A serine bordering a patch of leucine, valine, phenylalanine and methionine side chains marked the site on the target, a carrier domain-containing protein from Bradyrhizobium. Variants of an 85-residue minibinder were each compared with the best design so far, termed the incumbent. All structures and statements about binding came from computation, and none from experiment.

Target sequence: MNGPTTDDVRAFFGAFLNRKLEDRGRHPLRDLPDDYDLLLSGALDSLAFVEMMMAAGEHFDREIDFENLDPEQMTLIGPLCLFVSEQLRPHPS

Starting binder sequence: SIIEEYKREIKRRAEKLVRELLKDAPDEVPEHIRRFNEIVDNAPDEDVRFFYSLIEKGQLRLFIQIFIVDVRRQLKRERGEDPEN

A model of the two together, with the target as the first chain:
Amino acid sequence: MNGPTTDDVRAFFGAFLNRKLEDRGRHPLRDLPDDYDLLLSGALDSLAFVEMMMAAGEHFDREIDFENLDPEQMTLIGPLCLFVSEQLRPHPS
Amino acid sequence: SIIEEYKREIKRRAEKLVRELLKDAPDEVPEHIRRFNEIVDNAPDEDVRFFYSLIEKGQLRLFIQIFIVDVRRQLKRERGEDPEN
């Protein structure tokens, strides 16, 4: 039971978002609701979103498979964190 | 040049993905391809290299999925006009 939690994933995405916002001269965000849309809010563009996902795979040392993620929900921070955390569960090969 | 070779491969692969992901909406395919190709053709070299790195990592599909969401929203705004009144 020592794998990353959904809260660990959310903390990682939050830190990434806030770094991008700080680079643009904007104030950090905290306590984002689960239905916060990372693209529609303007927090990330499509390129930065994919950068975030690549960084997550590197940070958690796991290949994340997005093939079955619903595109309409993949930009919402709550569903995205849940989806990613489920793929990070410890699973003996 | 290497950048022009990258652009050609990126566009070729993205076109296949757009056609696959929009197989239920084939009339949307030409506009999605046109908009994506314009982005690649006007991209600075660093963005071209990033797109190519997505191919190498098997992640171009993720970008195209997100791109389609963005373009559909843009096309809806261009046709609908409700949000701007």

The binder faced the site with its third and fourth helices, and its D70 formed a hydrogen bond to that serine, target S46.

The first design carried Q65M, at a helix 4 glutamine that only grazed target F66, L69, P71 and M74. Predicted affinity was maintained. The methionine found no stable contact, and although binder R73 gained a salt bridge and a backbone hydrogen bond with target E72, the starting design remained the incumbent.

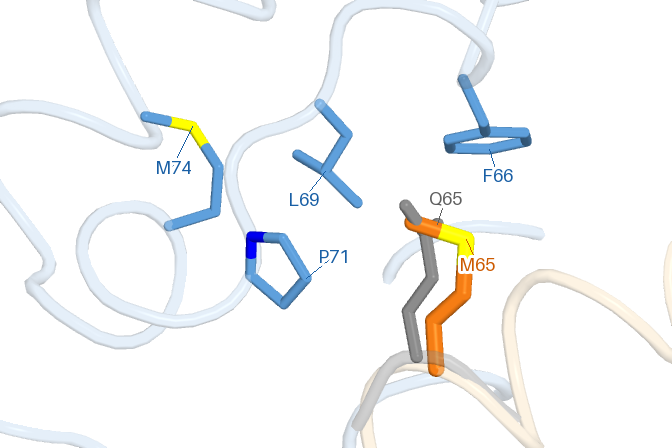
Q65M is shown with target F66, L69, P71 and M74, with the old side chain gray, the new one orange and target residues blue. These views use one predicted model apiece and draw its polar contacts as dashes; the discussion ignores those that don't recur across predictions.

D47W replaced a helix 3 aspartate that rested against target L47. Once it was made, the modelled interaction was preserved. The tryptophan reached target L47, V50, E51 and M54, but the pose shifted and binder F50 and L54 lost contacts on that same patch, so gains and losses probably cancelled.

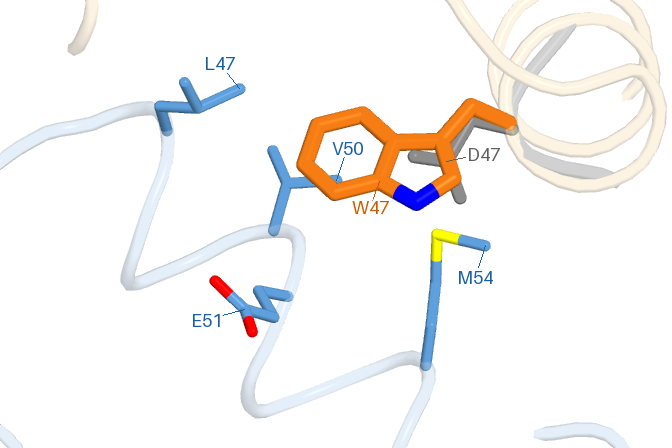
D47W is shown with target L47, V50, E51 and M54, with the old binder laid onto the new pose.

Binder F63, in helix 4, lay against target S46, L47 and V50. With F63I, the complex was predicted to form less readily. The variant could not be placed reliably on the target, so its contacts were unknown; a side chain branched at the beta carbon may have fitted this helical position poorly.

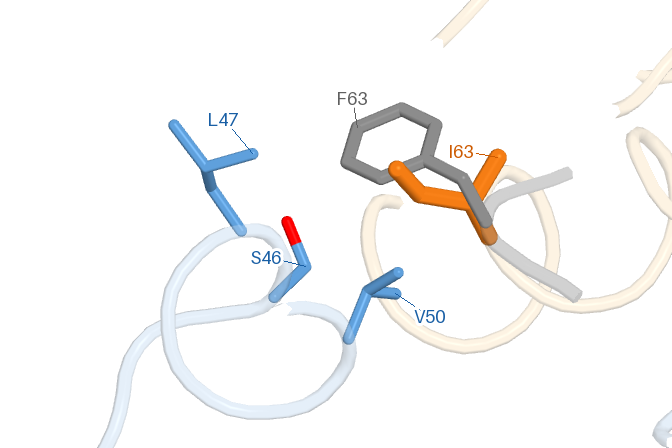
F63I is shown with target S46, L47 and V50.

K57M changed a helix 3 lysine that touched target M54. Computed binding strength seemed level with the incumbent. Methionine touched the same residue, suggesting that the aliphatic stem of lysine already served the purpose.

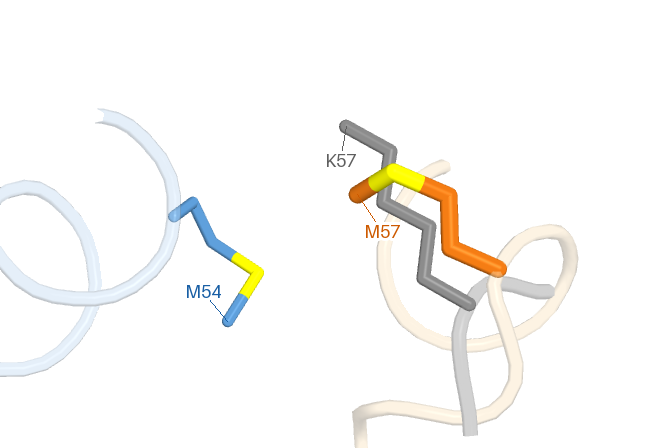
K57M is shown beside target M54.

V69I enlarged a helix 4 valine in contact with target P71. What it produced in the model was unaltered binding. Isoleucine kept that contact and added target M74, apparently too small a gain to matter.

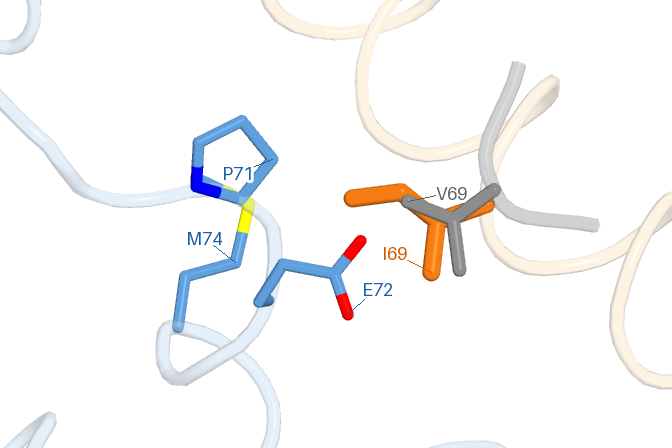
V69I is shown with target P71, E72 and M74.

The next design carried I66F, at a helix 4 isoleucine that met target S46, F49 and M74. Predicted affinity was maintained. The ring spread across target L39, F49, M53, L69, P71, M74 and T75. There seemed to be room for an aromatic group, but the contacts did not explain why its wider reach brought no benefit.

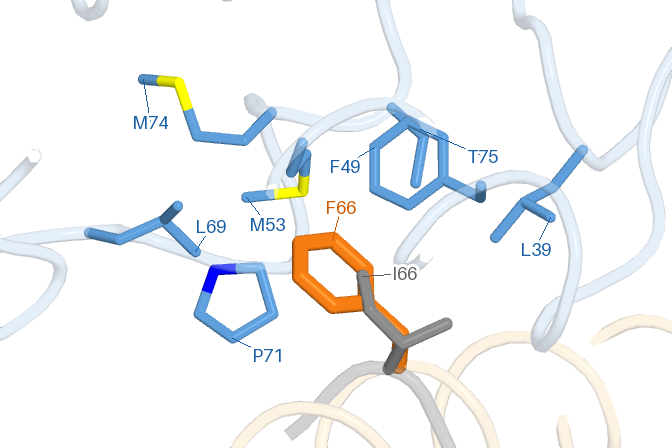
I66F is shown with target L39, F49, M53, L69, P71, M74 and T75.

H32F altered a helix 2 histidine with no persistent target contact. After this substitution, the computed interaction stayed at the level of the incumbent. The phenylalanine also lay clear of the target, which probably accounted for the result.

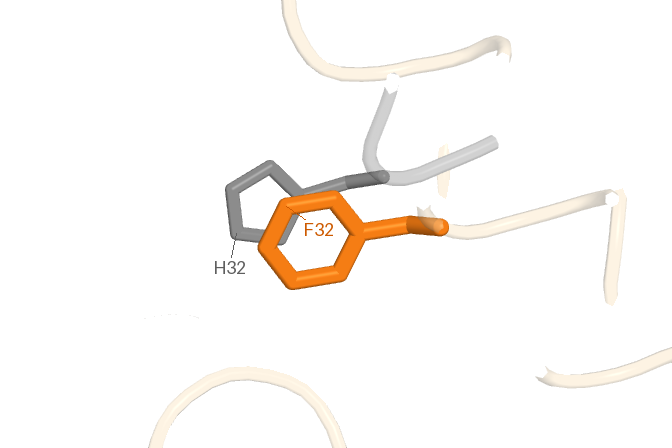
H32F is shown with no target residue close enough to be drawn.

Binder Q59, in helix 4, leaned on target M54 and F66. With Q59F, the complex was expected to form as readily as before. The ring kept target M54 and exchanged F66 for V50, plausibly an even trade.

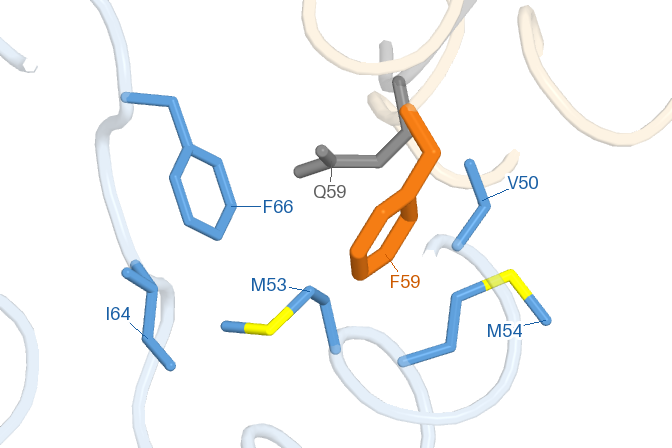
Q59F is shown with target V50, M53, M54, I64 and F66.

Q59W put a larger ring in place of the same glutamine, beside target M54 and F66. Predicted binding strength seemed level with the incumbent, still the starting design. Tryptophan covered target V50, M53, M54 and F66, and binder I66 gained target L39. Taken with Q59F, this suggested that extra nonpolar surface at position 59 offered little.

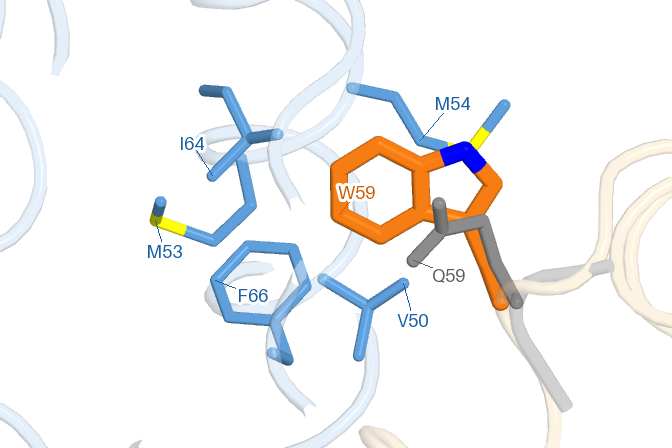
Q59W is shown with target V50, M53, M54, I64 and F66.

L62F replaced a helix 4 leucine seated among target V50, M53, F66 and M74. What it produced was tighter predicted binding, and this design became the incumbent. The phenylalanine contacted target V50, M53, M54 and F66. Its broad ring probably filled the hydrophobic surface more completely, where flexible methionines and another phenylalanine offered suitable partners.

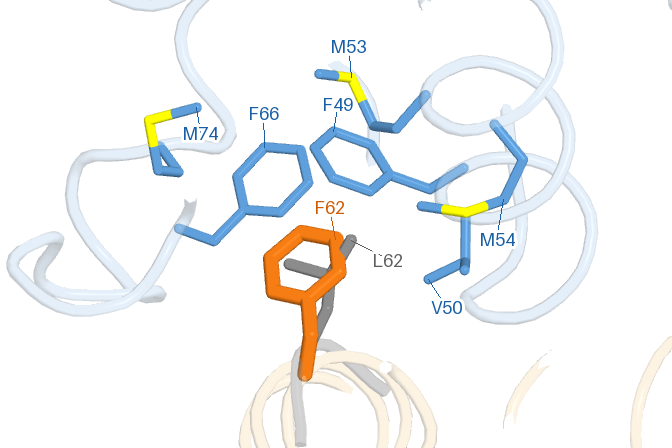
L62F is shown with target F49, V50, M53, M54, F66 and M74.

On the L62F background, F50N replaced a helix 3 phenylalanine that covered target L47, E51 and M54. Predicted affinity worsened. Asparagine made no lasting contact, while binder Q59 lost target M54 and binder F63 lost target S46. The small polar side chain likely left nonpolar surface uncovered and loosened the neighbouring packing.

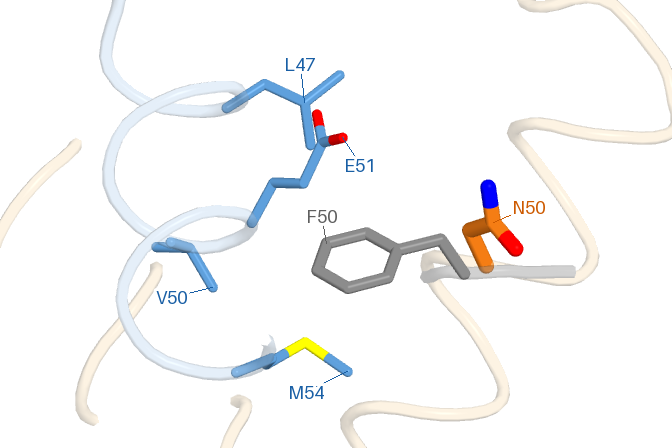
F50N is shown with target L47, V50, E51 and M54.

F63L removed the ring that lay against target S46, L47 and V50. With this substitution, the complex was predicted to form as readily as that of the incumbent. Leucine retained only target V50, so the ring appeared dispensable. The contrast with F63I could reflect the better fit of leucine in a helix, although the two were tested on different backgrounds.

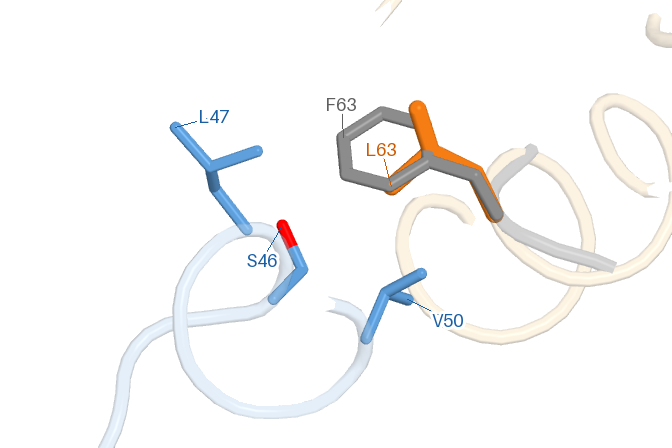
F63L is shown with target S46, L47 and V50.

I66Y changed an isoleucine that, in the incumbent, touched target F49. Computed binding strength for this variant was far lower. Tyrosine contacted target L39, F49, P71, M74 and T75 and formed a hydrogen bond to the M74 backbone. Since phenylalanine had been tolerated here, burying the hydroxyl may have cost more than that bond repaid. Alternatively, binder F62 may have left less room for another ring.

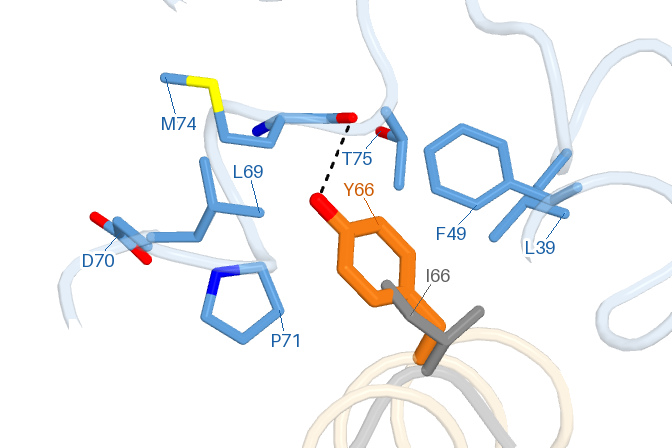
I66Y is shown with target L39, F49, L69, D70, P71, M74 and T75.

E84N neutralized a glutamate in the binder's C-terminal loop that only brushed target L40. The result was tighter modelled binding, making L62F+E84N the incumbent. The asparagine was just as peripheral, but binder P83 now settled against target L40. Removing the charge may have let the tail approach this acidic target, though the contacts gave only a partial explanation.

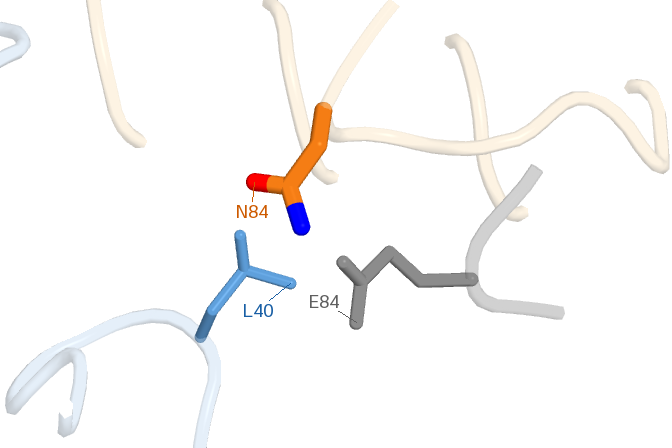
E84N is shown with target L40, with the old binder laid onto the new pose.

The next design carried D70E, lengthening the helix 4 aspartate that touched target L39 and hydrogen-bonded to target S46. Predicted affinity was maintained, and the substitution was not kept. Glutamate bonded to both the side chain and backbone of S46 but gave up L39, so either carboxylate seemed an adequate partner for the serine.

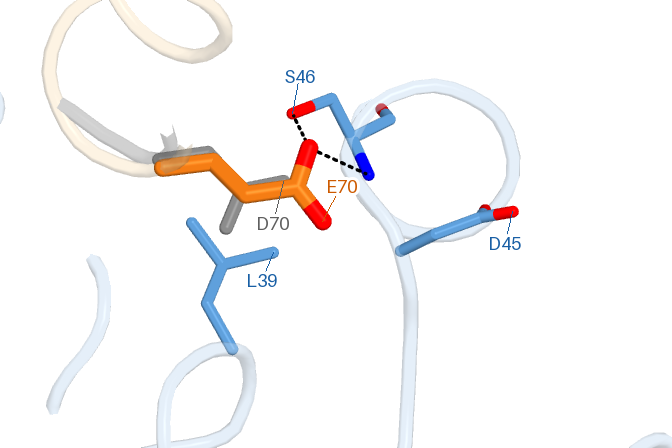
D70E is shown with target L39, D45 and S46.

Binder R73, in helix 4, formed a salt bridge with target D37 and hydrogen bonds to target T75 and the E72 backbone. Once R73I was made, the modelled interaction was strengthened, and the substitution was carried forward. Isoleucine nestled against target L39 and L40. Binder V69 moved from target E72 to L39, binder D70 gained a hydrogen bond to the backbone of target S46, and binder D47 lost target L47. Covering the leucines was probably worth more than polar bonds that competed with water.

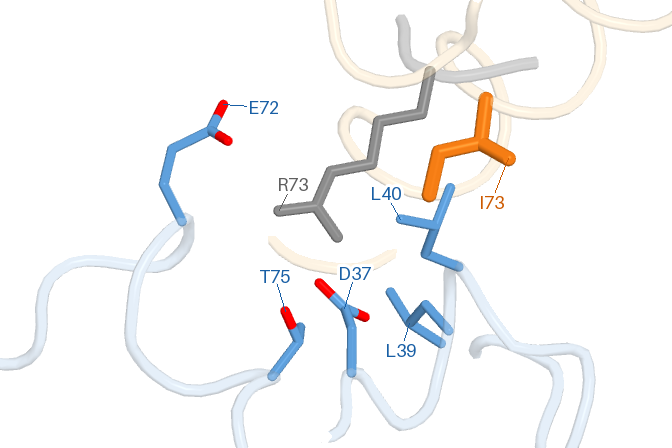
R73I is shown with target D37, L39, L40, E72 and T75.

F62L restored the original leucine where the ring now touched target V50, M53, M54, F66 and M74. With this reversion, the complex was predicted to form less readily. Leucine lost target M54 and M74, and binder I66 lost target V50, supporting the inference that the larger ring filled this surface better.

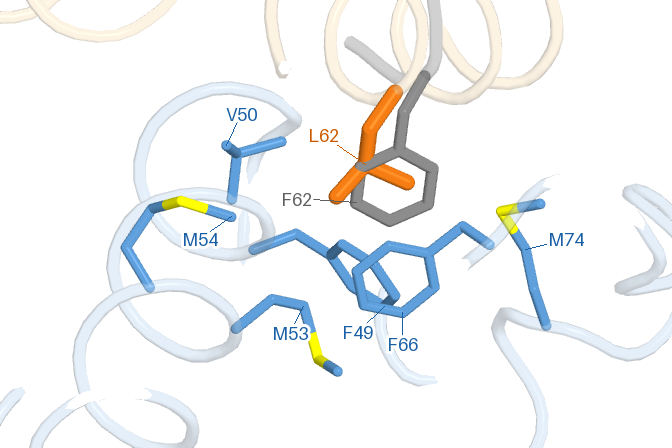
F62L is shown with target F49, V50, M53, M54, F66 and M74.

The best design overall was L62F+E84N+R73I. Its interface was modelled with confidence, and its predicted binding was far better than that of the starting design.

Final binder sequence: SIIEEYKREIKRRAEKLVRELLKDAPDEVPEHIRRFNEIVDNAPDEDVRFFYSLIEKGQLRFFIQIFIVDVRIQLKRERGEDPNN

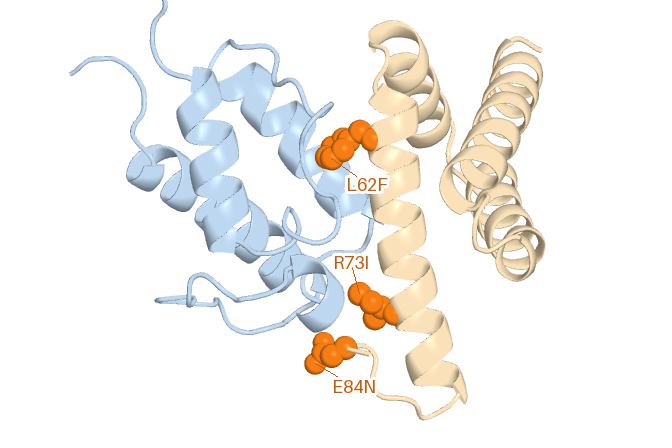
The final complex is shown with the target pale blue, the binder pale orange and the side chains that differ from the start as orange spheres.

Overall, the predictions favored a hydrophobic binder face with a carboxylate, aspartate or glutamate, at position 70 to meet target S46. They preferred phenylalanine to leucine at binder position 62, against target V50, M53, M54, F66 and M74, and a large nonpolar residue at position 50, over target L47 and M54. Binder position 63 accepted phenylalanine or leucine, and position 66 accepted isoleucine or, at least alongside L62, phenylalanine. Near target L39 and L40, the models favored isoleucine over arginine at binder position 73 and neutral asparagine over glutamate at position 84.

The choices to avoid, by the same predictions, were a small polar residue at binder position 50, isoleucine at 63 and above all tyrosine at 66. Added bulk at 47, 59 or 69 widened contact without improving computed binding, suggesting that this target rewarded well-placed nonpolar side chains more than sheer size.